A tryptophan on a helix, with a tyrosine one turn away, marks this site on the L,D-TPase catalytic domain-containing protein of Lactococcus lactis. The starting design is a 78-residue minibinder. All structures and binding effects here are computational predictions, and none comes from experiment.

Target sequence: MNTTTPSGNYATQAETAPHFYNAGEGMGANYAVSWKDHGIYLFHSVPVDGNGNYIMSEANKLGKTPSSHGCIRLSIYDSKWLYNQALSGTLPVGTPVSISRKKILI

Starting binder: GPLSYPAAVIDLEKGLLIFVSEEGEPVVFRFDPETIRKLARLMDEFYGPDAGYSFSPEAAEANRRRDRELDAEEIRSQ

Structure prediction before any mutation:
């Protein structure tokens, strides 16, 4: 079942967050950068729990489960780097990004 | 067959910055030449020189392994 946004061309948006938490899912993430629907669809880190600690079982699911509801889950360090560039303006709001649903073998 | 890792995380000639998501999905940014060169330097500083942004499958795999090692250390230190 495909629960992600279709492949396509998007652009980064102004909404960013160093951390967010969704109590209904019992998970959050760090280093969020929006790319669709103003804060709804994000690049973000491996999930964190309610105390902000990375969830090891989620970190171990690399390439094996779909991202929830179209968000793009990156490694901790990749998401942190991307987030830093968004904050510094090196990756400005409106930067084009292409997202492909064709997964590569990992 | 299945796609391999991208040959480069940064492609200076095409102005591309490429990530692969935790689910294996390619994420591709495009920049002008001045910006992509700056990003390449910043990425080298962040991940270290010899980060393996090469055009070979062996170097790309080494880069992903190093990225996973950095994440694992971050998790252990929390």
């Amino acid at each position: 079942m495909n629960t992600t946004t279709p492949s396509g061309n998007y652009a980064t948006q102004a909404e960013t967050a160093p951390h967010f938490y969704n109590a209904g899912e019992g998970m959050g993430a760090n280093y969020a950068v929006s790319w669709k629907d103003h804060g709804i669809y994000l690049f973000h880190s491996v999930p964190v729990d309610g105390n902000g600690n990375y969830i090891m079982s989620e970190a171990n699911k690399l390439g094996k489960t779909p991202s929830s509801h179209g968000c793009i889950r990156l490694s901790i360090y990749d998401s942190k780097w991307l987030y830093n560039q968004a904050l510094s303006g090196t990756l400005p709001v409106g930067t084009p990004v292409s997202i492909s649903r064709k997964k590569i073998l990992i | 067959g299945p796609l391999s890792y991208p040959a480069a995380v940064i492609d200076l000639e095409k102005g591309l910055l490429i990530f692969v998501s935790e689910e294996g999905e390619p994420v591709v940014f495009r920049f002008d030449p001045e910006t992509i060169r700056k990003l390449a330097r910043l990425m080298d500083e962040f991940y270290g020189p010899d980060a393996g942004y090469s055009f070979s499958p062996e170097a790309a795999e080494a880069n992903r392994r190093r990225d996973r090692e950095l994440d694992a250390e971050e998790i252990r230190s929390q």

In the starting model, the binder's first helix and second strand surround the target's Trp81. Its third strand pairs with the target's Ser98 and Ser100, and its second helix lies along the target's Ser75 to Tyr77.

## E23D/L39S

Binder Glu23, in a loop, grazes the target's Pro66 and Lys103, while Leu39, in the first helix, packs against the target's Trp81 and Thr90. Once E23D/L39S is in the sequence, predicted affinity is lower. Asp23 brushes only the target's Lys103, and Ser39 no longer reaches its Thr90. A small polar residue probably covers this surface poorly, though either mutation could be responsible.

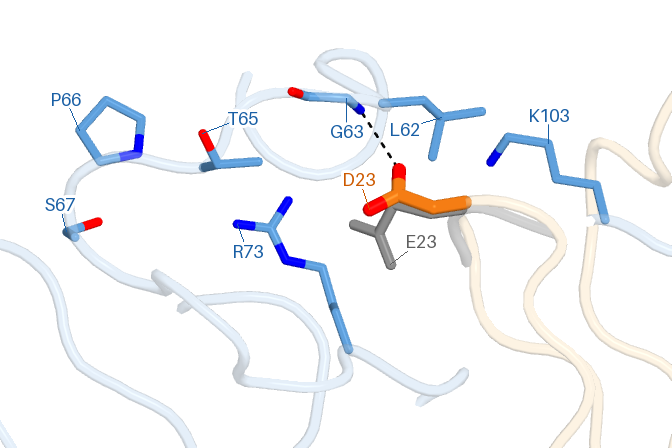
E23D near the target's Pro66 and Lys103, with the old side chain gray, the new one orange and target residues blue. Throughout, dashed lines are the polar contacts of just the one model drawn; a bond that most other predictions lack is treated as absent in the text.

## E23Y/M43V

This mutant changes binder Glu23 again, along with Met43, a first-helix residue resting on the target's Trp81. The variant is computed to be affinity-reducing. Tyr23 gains a hydrogen bond to the target's Lys61 backbone and Val43 keeps its tryptophan contact, so the mutated residues' contacts do not explain the loss.

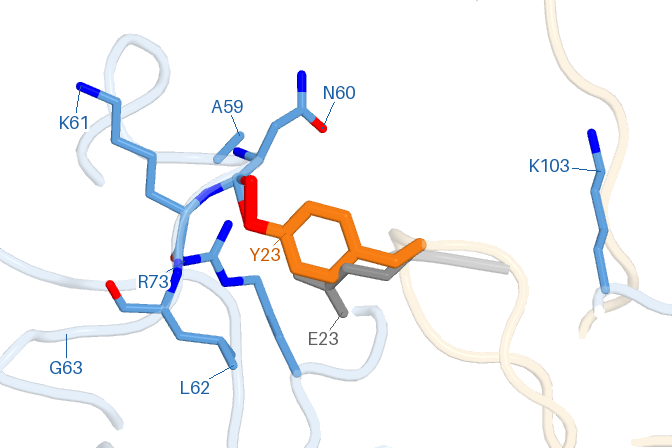
E23Y beside the target's Lys61 and Leu62.

## L3W/R64Y

Binder Leu3, near the N-terminus, skims the target's Ile104 and Leu105; Arg64, in the second helix, has no lasting contact. Modeling suggests that with L3W/R64Y the binder roughly retains its affinity, and the starting design stays. Both new rings merely graze the target, so their bulk probably buries little surface.

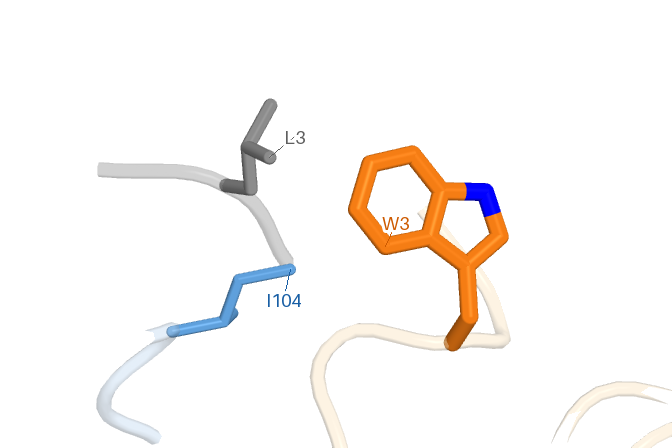
L3W near the target's Ile104, with the old binder overlaid on the new pose.

## V20M/Y47W/D67E

Binder Val20, in the second strand, lies against the target's Ile104. Tyr47, in the first helix, packs on the target's Tyr77 and Trp81 and hydrogen-bonds to its Asp78, while Asp67, in the second helix, bonds to its Ser75. After these mutations, the binder is expected to lose affinity. Trp47 retains only the Tyr77 packing, Glu67 loses its bond and Met20 makes only glancing contact. Removing the tyrosine hydroxyl is one plausible cost among several.

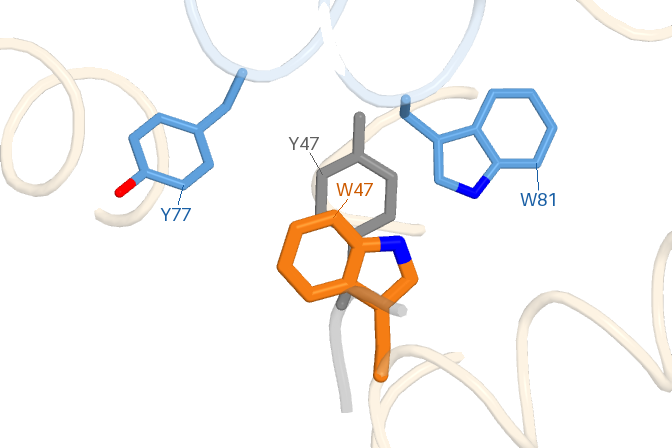
Y47W by the target's Tyr77 and Trp81, with the old binder overlaid on the new pose.

## F31N/F46M

Binder Phe31, in the third strand, covers the target's Thr95, and Phe46, in the first helix, meets its Tyr77, Lys80 and Trp81. Versus the starting design, F31N/F46M is predicted to bind far worse. No reliable complex emerges, so new contacts cannot be assigned. Losing two rings may strip too much hydrophobic packing from the interface or the binder's core.

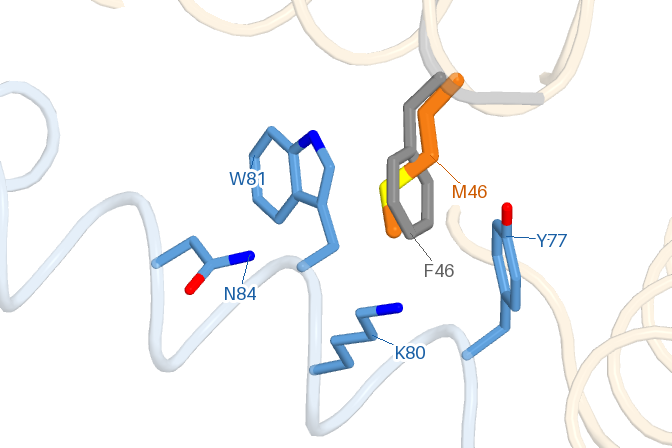
F46M among the target's Tyr77, Lys80 and Trp81.

## E25D/D71M

Binder Glu25, in the third strand, only brushes the target's Arg101. Asp71, in the second helix, hydrogen-bonds to the backbone of the target's Ile76 and Tyr77. Here predicted affinity improves, and the mutant becomes the best design so far. Asp25 forms a salt bridge with the target's Arg101, while Met71 trades hydrogen bonds for packing on its Tyr54, Met56 and Ile76. Either the charge pair or the hydrophobic contact could supply the gain.

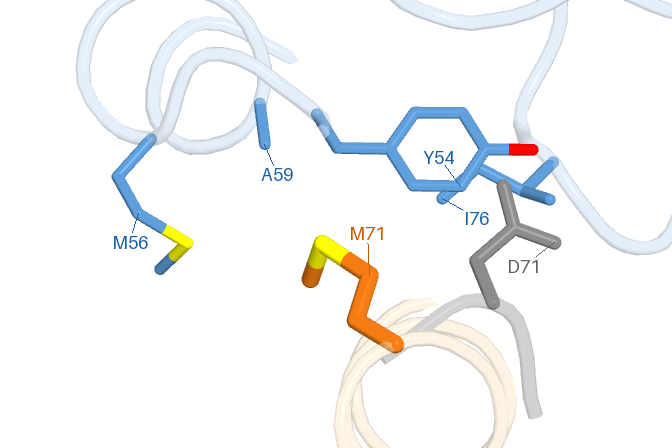
D71M near the target's Tyr54, Met56 and Ile76, with the old binder overlaid on the new pose.

## P26E/V27A/M71D

In the binder's third strand, Pro26 pairs with the target's Ser100 backbone and Val27 touches its Phe43 and Ile72; Met71 has the packing just described. With P26E/V27A/M71D in place, predicted affinity is higher, and all three mutations carry forward. Glu26 keeps the pairing and reaches the target's Lys102 and Ile104, Ala27 still touches its Phe43, and Asp71 recovers its backbone bonds. Glutamate may suit this lysine-rich stretch better than proline, and Met71 appears dispensable.

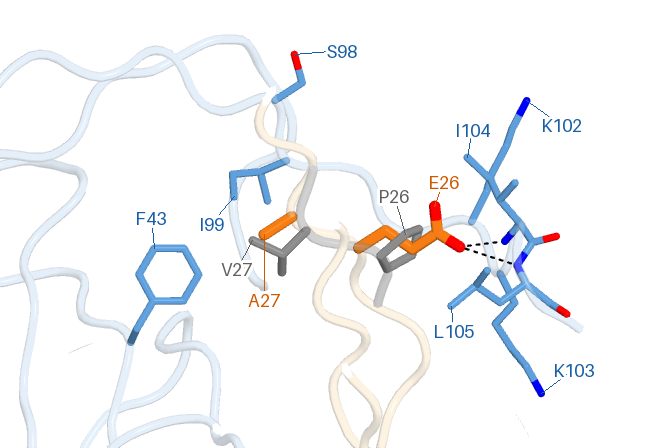
P26E and V27A near the target's Phe43, Lys102 and Ile104.

## E26K/F55I/Q78R

Binder Glu26 lies against the target's Lys102 and Ile104, and Phe55, in a loop, has no stable contact. The terminal Gln78 packs on the target's Asn53 and Tyr54 and bonds to the latter's backbone. In the modeled complex, this variant reduces affinity. Lys26 keeps only the strand pairing, and Arg78 loses the glutamine's contacts. A positive charge beside the target's lysines may contribute.

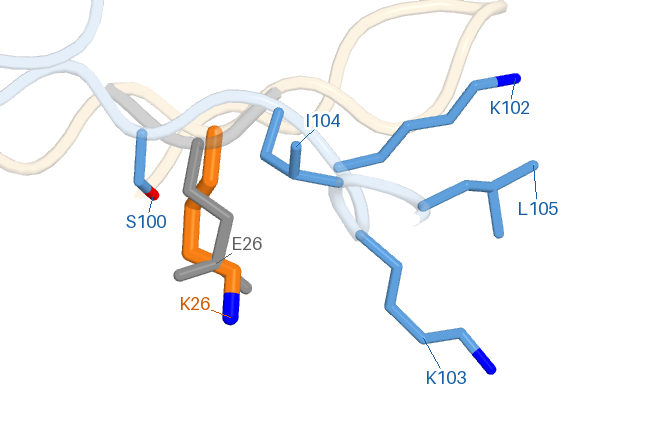
E26K near the target's Ser100, Lys102 and Ile104.

## G24D/F46E

Binder Gly24, in the third strand, grazes the target's Lys102 and Lys103, while Phe46 sits against its Tyr77, Lys80 and Trp81. Modeling suggests that the binder loses affinity upon G24D/F46E. Both new side chains make only slight contact. A carboxylate is probably a poor substitute for a ring on this aromatic surface.

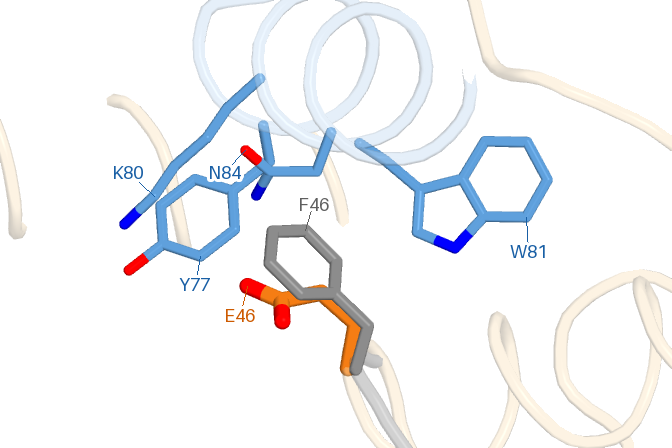
F46E beside the target's Tyr77, Lys80 and Trp81.

## E22M/G24D

Binder Glu22, in a loop, packs on the target's Leu62 and forms a salt bridge with its Arg73; Gly24 again only grazes the lysines. After E22M/G24D, the binder is expected to gain affinity, and this becomes the best design so far.

Met22 and Asp24 make backbone hydrogen bonds with the target's Arg73 and Lys102, respectively. Binder Glu23 takes over the salt bridge, and Val9 and Phe55 now pack on the target's Ile106. The loop seems better seated. Aspartate is evidently acceptable at 24, which casts suspicion on F46E in the previous mutant.

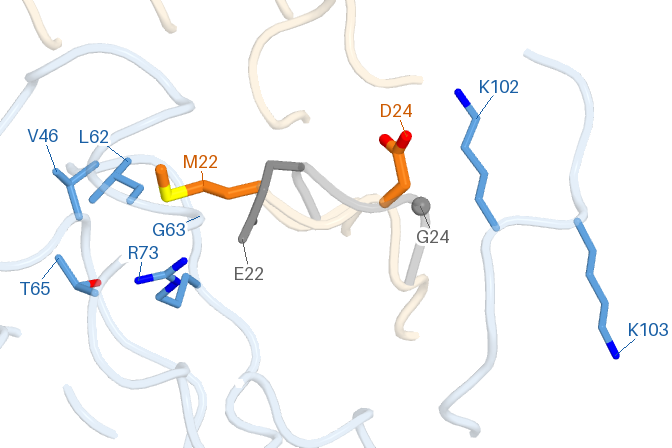
E22M and G24D near the target's Arg73 and Lys102.

## A8H/M22Q/E23Q

Binder Ala8, in the first strand, bonds through its backbone to the target's Asp78, while Met22 and Glu23 engage its Arg73. Versus the best design so far, A8H/M22Q/E23Q is predicted to bind far worse. His8 bonds to the target's Asp78 and Gln22 adds several hydrogen bonds, but neutral Gln23 cannot keep the salt bridge. Binder Asp25 also loses its bridge, and Val9 leaves the target's Ile106. The new bonds apparently do not compensate.

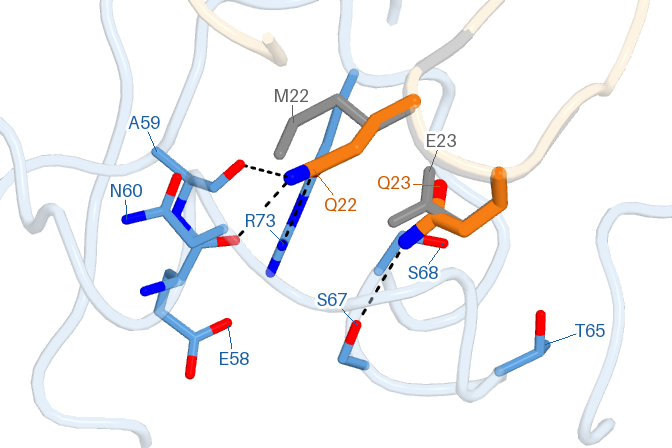
M22Q and E23Q near the target's Glu58, Ala59 and Arg73.

## K14R/M22E/D32P

Binder Lys14 and Asp32 occupy loops without lasting target contacts, whereas Met22 lies on the target's Arg73. Predicted affinity is diminished in this mutant. Glu22 bonds instead to the backbone of the target's Ser67 and Ser68, and binder Glu23 loses its salt bridge. Arg14 and Pro32 contribute little or no contact, so a rearranged loop is a plausible cause.

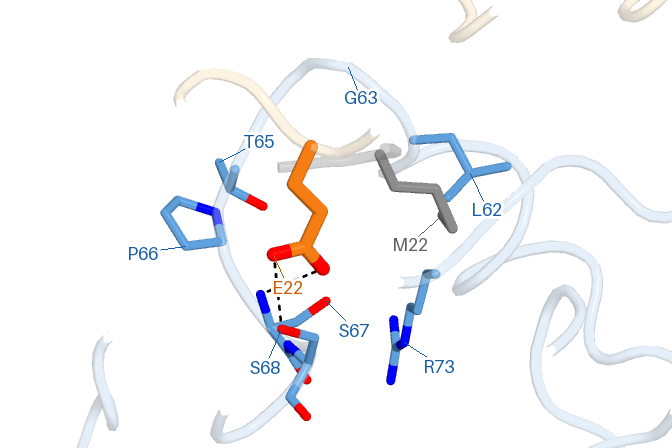
M22E near the target's Ser67, Ser68 and Arg73.

## P6S/M22E/R37E

Binder Pro6, in a loop, packs on the target's Leu74 and Met22 on its Arg73; Arg37, in the first helix, makes no regular contact. Once these mutations are present, predicted affinity is far lower. The binder shifts: Glu22 moves to the target's Gly63 and Lys64, Ser6 makes only light contacts, and Phe19 leaves the target's Trp81. Losing proline's rigidity may add to the disturbance in the loop.

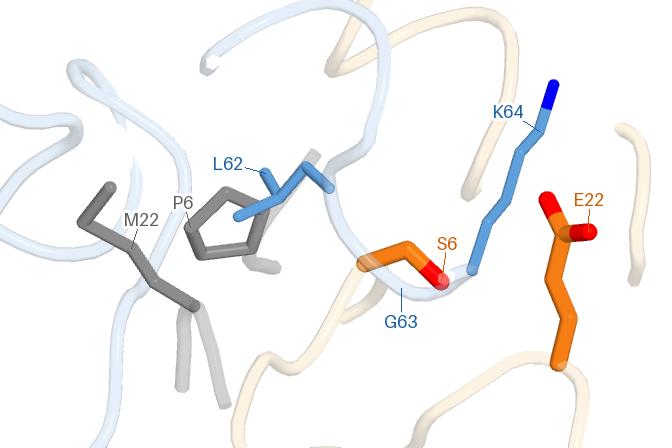
M22E and P6S near the target's Leu62, Gly63 and Lys64, with the old binder overlaid on the new pose.

## F46Y/D67E

Binder Phe46 packs on the target's Tyr77, Lys80 and Trp81, and Asp67 bonds to its Ser75. The F46Y/D67E variant is computed to weaken binding. Tyr46 gains a bond to the target's Tyr77 backbone but loses its Lys80, Glu67 makes no steady contact, and several binder residues leave the target's Ile106. Both mutants with Glu67 lose the serine bond, suggesting that it needs aspartate's shorter reach.

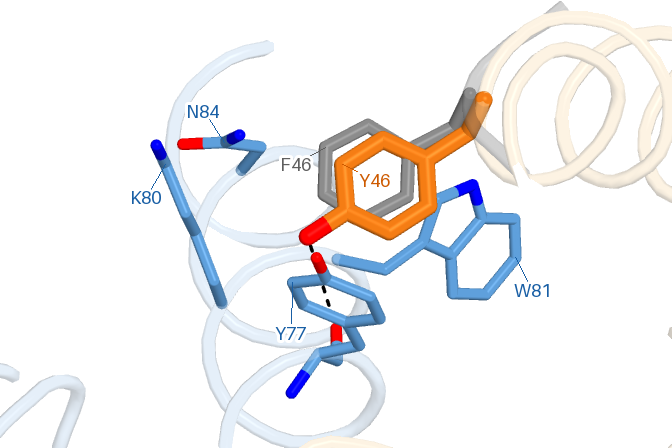
F46Y among the target's Tyr77, Lys80 and Trp81.

## M22E/I36V/N63Q

Binder Met22 contacts the target's Arg73, while the helical residues Ile36 and Asn63 have no steady partners on the target. Modeling suggests a loss of affinity. Glu22 preserves the methionine's contacts, but binder Glu23 loses its salt bridge and Asp24 its backbone bond. Every return to Glu22 has fared worse, perhaps because it crowds an already acidic loop, although other mutations always accompany it.

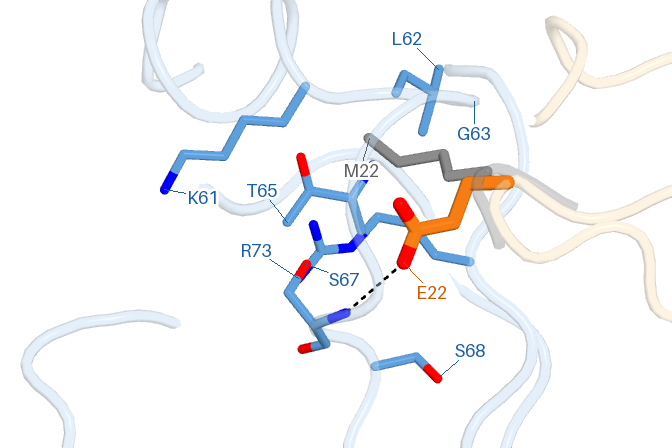
M22E near the target's Ser68 and Arg73.

## V9I/D25G

Binder Val9, in the first strand, packs on the target's Ile106, and Asp25 bonds to its Thr5 and Arg101. After V9I/D25G, the binder is expected to show about the same affinity, and the best design so far stands. Ile9 keeps the packing, while Gly25 gives up both bonds and the neighboring loop finds new partners. The salt bridge at 25 therefore seems replaceable.

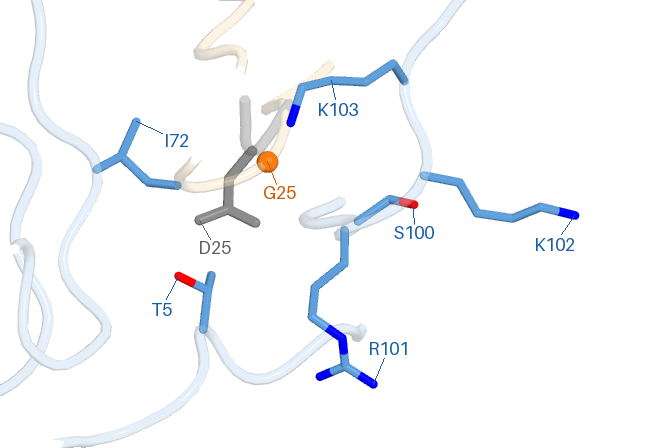
D25G near the target's Thr5 and Arg101.

## What the predictions favor

The best design overall carries E22M/G24D/E25D/P26E/V27A and is predicted to bind far better than the start, with a confidently modeled interface.

Final binder: GPLSYPAAVIDLEKGLLIFVSMEDDEAVFRFDPETIRKLARLMDEFYGPDAGYSFSPEAAEANRRRDRELDAEEIRSQ

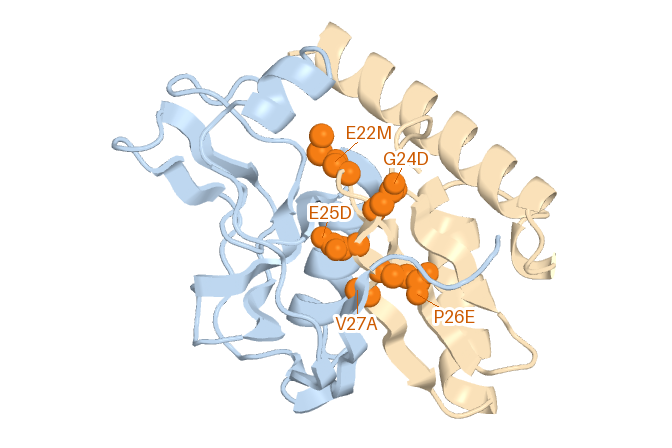
The final complex, with the target pale blue, the binder pale orange and side chains that differ from the start as orange spheres.

Because mutations came in groups, each preference is an inference. The predictions favor hydrophobic cover for the target's Trp81, supplied by binder Leu17, Phe19, Leu39, Met43, Phe46 and Tyr47. They also favor short polar side chains along the target's Ser75 to Tyr77, supplied by Asp67 and Asp71, and the Tyr47 hydroxyl beside the target's Asp78.

The binder's third strand should keep its backbone pairing at 24, 26 and 28, with Phe29 and Phe31 packed beside the target's Thr95. Facing the target's Arg73 and its basic tail, the models prefer methionine at 22 followed by acidic residues, especially Glu23, with some freedom at 25. Binder position 9 accepts valine or isoleucine against the target's Ile106.

The predictions argue against replacing Phe46 or Tyr47, shrinking the side chains around the target's Trp81, lengthening Asp67, placing lysine at 26, or returning glutamate to 22 in the acidic loop.